# Fitting an antibody Fv to a mixed polar and hydrophobic site on a Bacillaceae hydrolase

This site on a hydrolase from Bacillaceae mixes acidic, basic and hydrophobic side chains across strands and loops. A binder has to cover the greasy parts without burying charges or backbone groups that lack a partner. Every structure and binding effect here is a computational prediction, with no experimental measurement behind it.

Target: MSLFDECGGKTPKHTEDHCNSCICNQFRRLTAGRIVDIIFSGVEYGNLVFMCFDSKTCCATFGDETGTFIADCNKVEAIRLVNG

Starting Fv: VH: DVQLQESGPSLVKPSQTLSLTCSVTGDSISSGFWSWIRKFPGNRLEYMGYVFFNGNAYYNPSLKSRISITRDTSKNQYYLDLNSVTTEDTATYYCANIWGIYWGQGTLVTVSA VL: DIVLTQSPATLSVTPGNSVSLSCRASQSIRNKLHWYQQKSHESPRLLIKAASTRVSGIPSRFSGSGSGTDFTLSINSVETEDFGMYFCQQTAQEPWTFGGGTKLEIK

Co-folded model of the target and the binder:
Amino acid sequence: MSLFDECGGKTPKHTEDHCNSCICNQFRRLTAGRIVDIIFSGVEYGNLVFMCFDSKTCCATFGDETGTFIADCNKVEAIRLVNG
Amino acid sequence: DVQLQESGPSLVKPSQTLSLTCSVTGDSISSGFWSWIRKFPGNRLEYMGYVFFNGNAYYNPSLKSRISITRDTSKNQYYLDLNSVTTEDTATYYCANIWGIYWGQGTLVTVSA
Amino acid sequence: DIVLTQSPATLSVTPGNSVSLSCRASQSIRNKLHWYQQKSHESPRLLIKAASTRVSGIPSRFSGSGSGTDFTLSINSVETEDFGMYFCQQTAQEPWTFGGGTKLEIK
């Protein structure tokens, strides 16, 4: 049950071509703990705390009040940095 | 059921460090986001800061030179340290998760000579 | 810092009547406005998040509206357990700030 405990945590250099959108690259650089809004299919999902990005799966993991929210970075249309 | 409980001194002298503990049960603090908020006499609330699951913290700039929020995941506790207190730091101190769903009961801390 | 101004400071109401509480922000905070209730000797309780989203378990007589700078918490048919303090909070810009509160008391 620890398959995603660290969420991959790595910052790959140039071998992860399927996660190449500008949003995916932003998630590679984003500091864990940043509070963001994301836009997905025209809908804003707010007050998400960024936890980690897994470049093998293109999954960005966030926390919200109900638990974990996971999004495919290739499907995220925009991010907004709320706390800074 | 997630529960938070503040503990620490109820009286601190000016110029000393105020140290409080929040004990969390029913969830692991390594998977959450945890904050300190205080309420002054006269019902004014101030958001002091929060600590992330990875140990990083955000602090209100008005407190930045005096505040530290840390955690000990093995004890499932997180902490507030406020240095160089004055009587203006007299308040009820609350621990809470970052989204305001879970709160401790609050602890009154009086700063007095 | 973003200043939240709540009005009125005190609101006296007979149970069964409806009330509206105002929160006004010094600059646009979009929908990043949250409403809390705090009764005597209790911790704050989140009622409404993101201007209009009622938190699970909060009675339907509570509702929130507004965006930008002007926000309203409405309580339809106030009950005796609703008396206490009400605070708004913004999370659009750090530092996160609270309004000064509205005291809801029995008339």

Numbering is sequential along each chain rather than following an antibody scheme. Each mutant is built on, and compared with, the working design, meaning the best so far. That is initially the starting Fv, which has no reliably predicted binding mode.

## The light-chain loops and the CDR-H2 tyrosines

For the light E94Y mutant, predicted affinity rises relative to the start. Light Tyr94, in CDR-L3, rests against target Asn83 and forms a backbone-to-backbone hydrogen bond with target Val82. That bond does not require tyrosine, so the benefit may come from ring packing or from removing a negative charge. This becomes the working design.

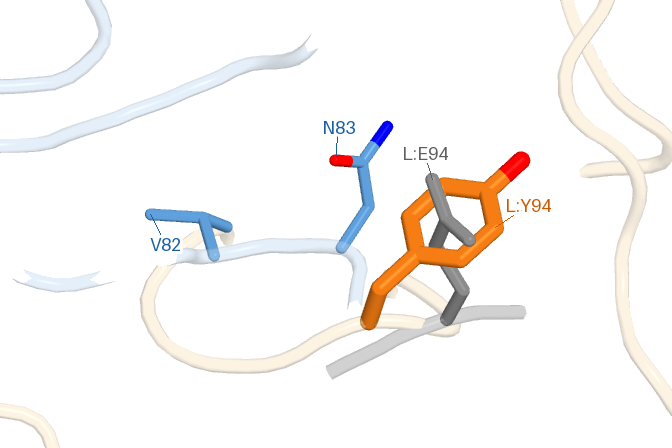
Light E94Y beside target Val82 and Asn83, with the old side chain gray, the new one orange and target residues blue. The close-ups each come from a single predicted structure, whose polar contacts are dashed; the text counts only contacts that most of the models share.

If we introduce light R30K + light Y94S, we expect much looser binding. Light Arg30, in CDR-L1, forms salt bridges with target Asp37 and Glu44 and lies against target Arg80 despite their like charges. The mutant cannot be placed reliably. Lysine offers fewer hydrogen bonds and serine loses the ring against target Asn83, so either could contribute.

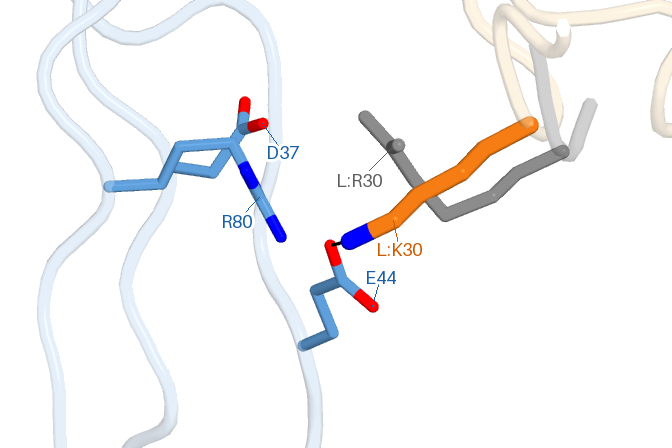
Light R30K with target Asp37, Glu44 and Arg80.

With heavy Y50S + heavy Y58F, predicted binding goes down sharply. In CDR-H2, heavy Tyr50 hydrogen-bonds to target Asn83 and the Gly33 backbone while touching target Ile35. Heavy Tyr58 hydrogen-bonds to the target Ala32 backbone and covers target Gly33 and Arg34. Serine is probably too short for the first job, and phenylalanine lacks the hydroxyl used in the second. No convincing complex emerges to separate these effects.

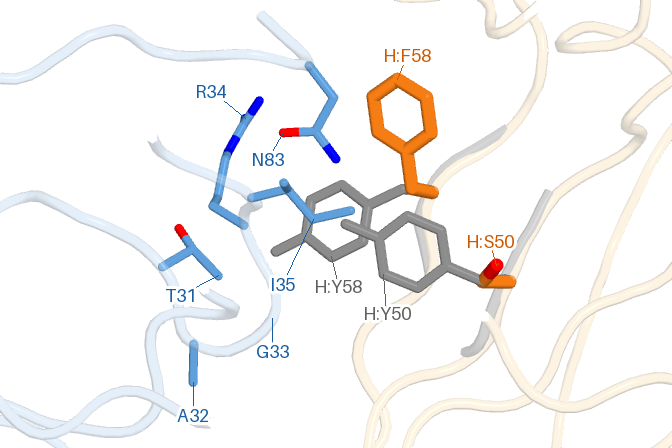
Heavy Y50S + heavy Y58F laid onto the earlier design's pose, with target Thr31 through Ile35 and Asn83.

For light K32Y + light Y94L, computed affinity falls steeply. Light Lys32 pairs with target Asp37 and Glu44, which a neutral tyrosine cannot do through charge. Leucine also replaces the flat ring against target Asn83. Both are plausible costs, but the mutant's position on the target is uncertain.

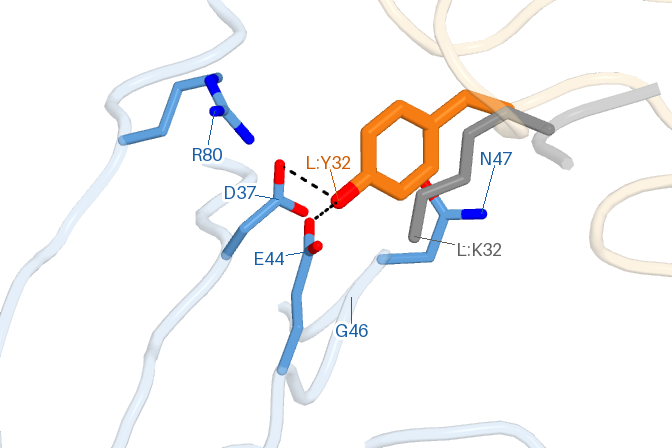
Light K32Y with target Asp37, Glu44, Asn47 and Arg80.

## Around target Ile35 and Met51

Introduce heavy F53Y + light W96R, and modelled binding loosens, with no well-defined complex. Heavy Phe53 only grazes target Met51, whereas light Trp96 sits against target Ile35. Placing a charged arginine beside that hydrophobic side chain seems the likelier problem, though the pair does not isolate it.

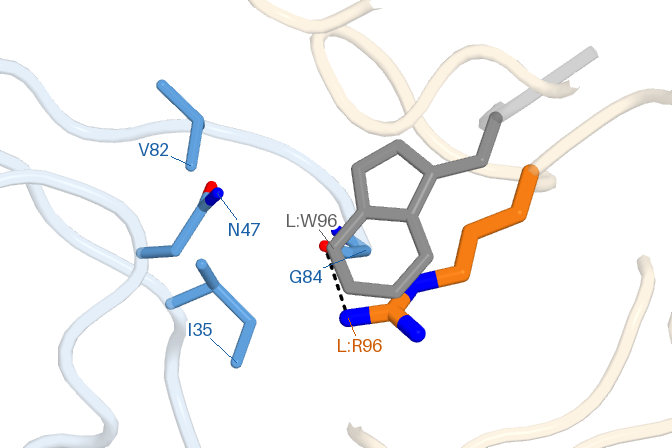
Light W96R with target Ile35, Asn47 and Val82.

With heavy F53L + light R30K, predicted binding stays about level. Heavy Leu53 makes no lasting contact. Light Lys30 keeps the salt bridge to target Glu44 but loses target Asp37. Nearby, light Lys32 gives up target Glu44, meets target Asn47 and approaches the like charge of target Arg80. Since R30K is tolerated here, light Y94S becomes the stronger suspect in their earlier pairing. The working design is unchanged.

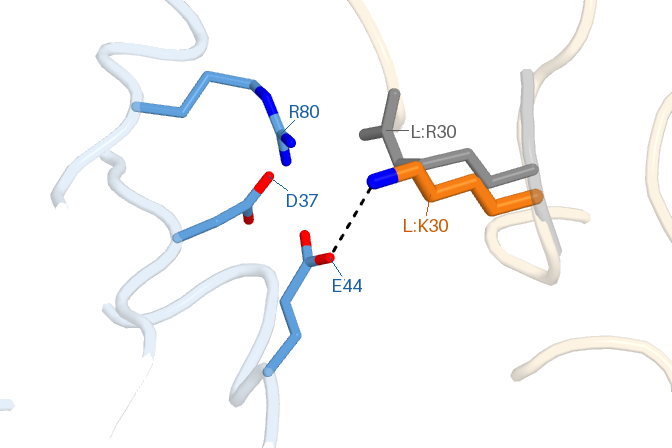
Light R30K beside target Asp37, Glu44 and Arg80.

For light A92Y + light W96S, expected affinity falls and the binding mode becomes unclear. Light Ala92 just brushes target Val82, and tyrosine may not fit there. Serine, meanwhile, offers little to replace the contact between light Trp96 and target Ile35.

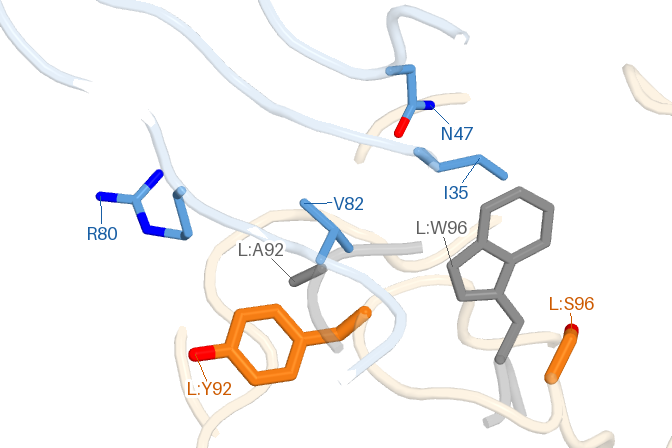
Light A92Y + light W96S with target Ile35, Asn47, Arg80 and Val82.

If we make heavy F33Y + heavy W99S, the prediction is far looser binding, without a dependable complex. Heavy Trp99, in CDR-H3, spreads across target Asn47, Val49, Asp64 and Glu65, a surface serine could hardly cover. Heavy Phe33, in CDR-H1, also meets target Val49, where an added hydroxyl might be costly to bury.

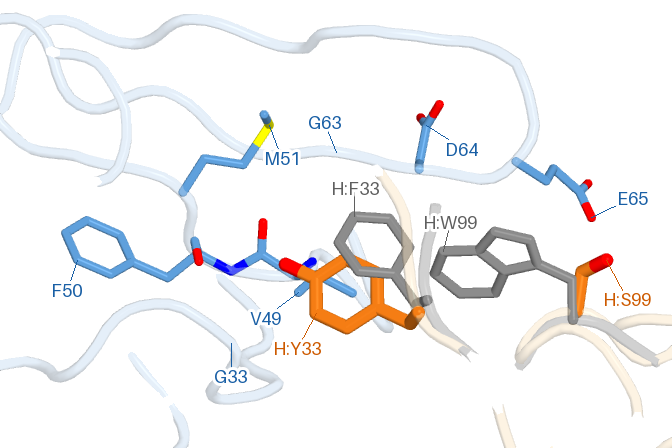
Heavy F33Y + heavy W99S laid onto the earlier design's pose, with target Val49, Met51, Asp64 and Glu65.

## The target's Ala32 to Arg34 stretch

With heavy Y58H + light A92F, computed binding goes down a long way. Histidine is smaller and more polar than heavy Tyr58 and may cover target Gly33 and Arg34 poorly. Light position 92 again receives a bulky ring near target Val82. The mutant has no trustworthy placement, so neither explanation is established.

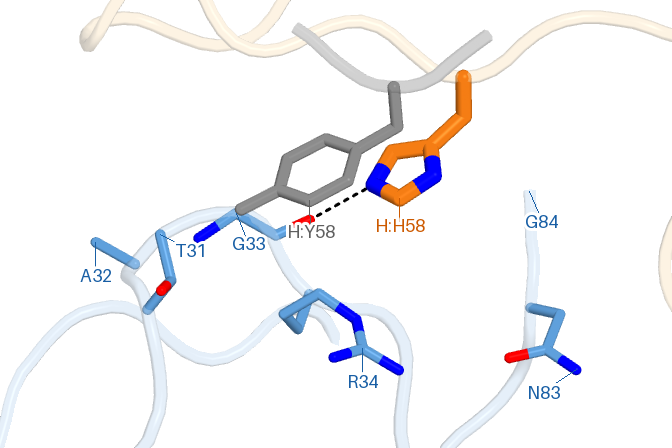
Heavy Y58H with target Ala32, Gly33, Arg34 and Asn83.

For heavy Y58F + light W96F, predicted affinity rises greatly. Heavy Phe58 loses the hydrogen bond to target Ala32 but still covers target Gly33 and Arg34. Light Phe96 retains target Ile35, and light Lys32 gains contact with target Asn47.

The trimmer rings may fit more comfortably, although these contacts do not explain so large a gain, and neither mutation earns the credit alone. The result also points toward heavy Y50S as the trouble in its earlier pairing with Y58F. Both phenylalanines join the working design.

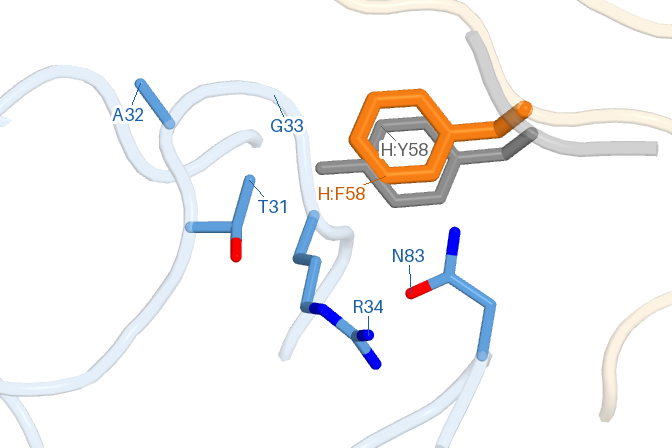
Heavy Y58F with target Ala32, Gly33, Arg34 and Asn83.

If we introduce heavy F58W + heavy W99Q, we expect much looser binding. Tryptophan may be too bulky where heavy Phe58 meets target Gly33 and Arg34, while flexible glutamine lacks the broad face that heavy Trp99 presents around target Val49. The mutant finds no convincing orientation.

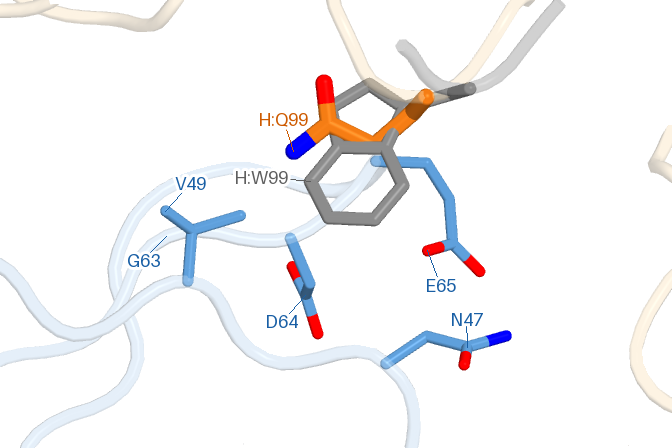
Heavy W99Q with target Asn47, Val49, Gly63, Asp64 and Glu65.

## CDR-H2 and its neighbours

With heavy F52E + heavy F53A, modelled binding goes up. Heavy Glu52 keeps the old ring's contacts with target Ala32 and Gly33 but lets go of target Met51. Heavy Ala53 loses glancing contacts with target Glu6 and Met51. These losses do not explain the gain, though removing two adjacent rings might ease crowding. Both mutations are carried forward.

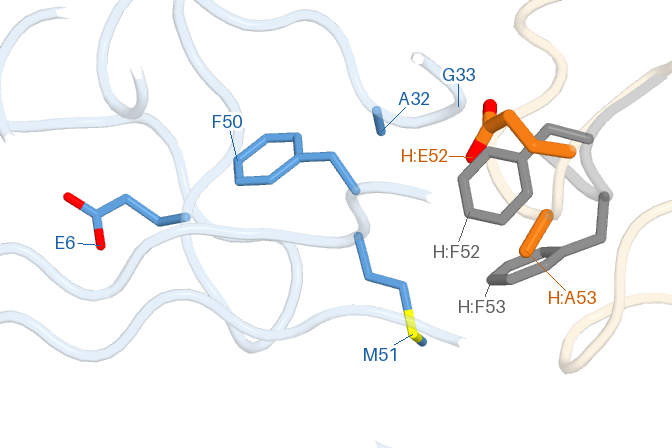
Heavy F52E + heavy F53A with target Glu6, Ala32, Gly33 and Met51.

For heavy F58S, predicted affinity falls sharply and no reliable complex remains. This single mutation isolates the position, suggesting that the ring lying over target Gly33 and Arg34 supplies packing that a small polar side chain cannot.

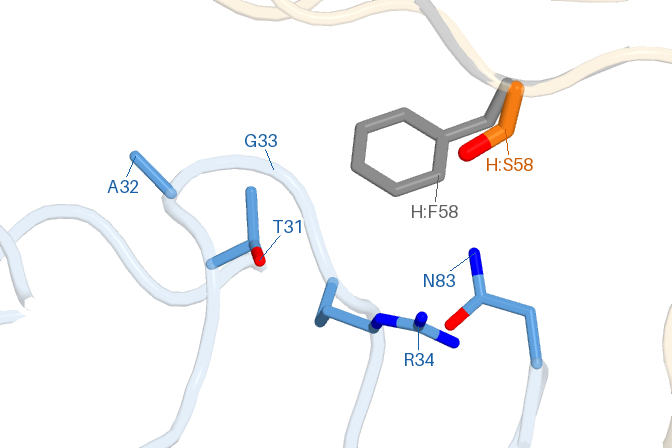
Heavy F58S laid onto the earlier design's pose, with target Ala32, Gly33 and Arg34.

Make heavy N56V, and computed binding loosens. Heavy Asn56 hydrogen-bonds to the target Ala32 backbone, whereas valine has no side-chain donor and makes no persistent contact. Heavy Ile98 picks up target Ile35, and light Lys32 regains a salt bridge to target Asp37, but these apparently do not compensate.

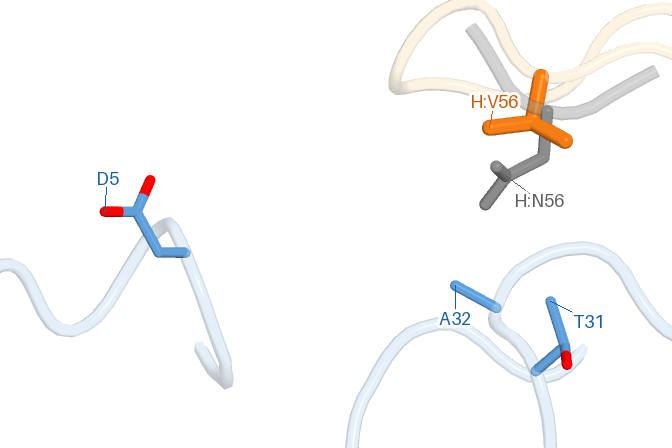
Heavy N56V with target Asp5, Thr31 and Ala32.

With heavy W34Y + heavy A53F, predicted binding goes down. The restored heavy Phe53 touches target Phe4 and Met51, heavy Ile98 meets target Ile35, and light Lys32 pairs with target Asp37. However, heavy Trp99 trades its packing against target Asn47 and Val49 for a hydrogen bond to that asparagine's backbone, which may outweigh the additions. Neither residue at heavy position 34 steadily contacts the target, so any effect there is probably indirect.

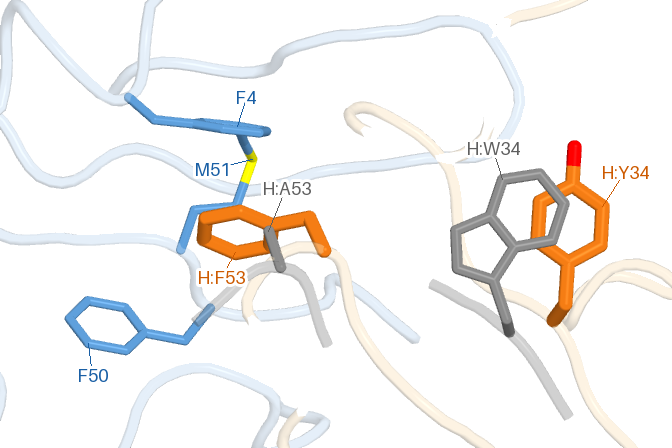
Heavy W34Y + heavy A53F with target Phe4, Phe50 and Met51.

## The interface as a whole

The best design carries light E94Y + light W96F + heavy F52E + heavy F53A + heavy Y58F. It is predicted to bind far better than the start, with moderate confidence in the modelled interface.

Final Fv: VH: DVQLQESGPSLVKPSQTLSLTCSVTGDSISSGFWSWIRKFPGNRLEYMGYVEANGNAFYNPSLKSRISITRDTSKNQYYLDLNSVTTEDTATYYCANIWGIYWGQGTLVTVSA VL: DIVLTQSPATLSVTPGNSVSLSCRASQSIRNKLHWYQQKSHESPRLLIKAASTRVSGIPSRFSGSGSGTDFTLSINSVETEDFGMYFCQQTAQYPFTFGGGTKLEIK

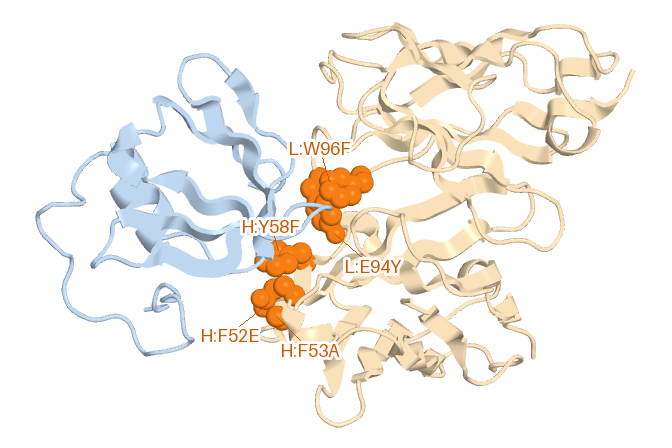
The whole final complex, with the target pale blue, the binder pale orange and side chains that differ from the start as orange spheres.

The predictions favor an aromatic centre: heavy Phe33 and Trp99 around target Val49, heavy Tyr50 and light Phe96 on target Ile35, heavy Phe58 over target Gly33 and Arg34, and light Tyr94 against target Asn83. Of these, heavy 58 and light 94 have the cleanest evidence, because each is also mutated alone.

They also favor specific polar partners. Heavy Asn56 and Tyr50 hydrogen-bond to the target backbone, and light Thr91 to target Asn47. Basic light Arg30, Lys32 and framework Lys49 pair with target Asp37, Glu44 and Glu65, respectively. At heavy 52 and 53, glutamate plus alanine is preferred to two phenylalanines.

The predictions argue against serine at heavy 58 and valine at heavy 56. Less directly, through paired mutations, they discourage shrinking heavy Tyr50 or Trp99, neutralizing light Lys32, putting a ring at light 92, or placing a charged or small polar side chain at light 96.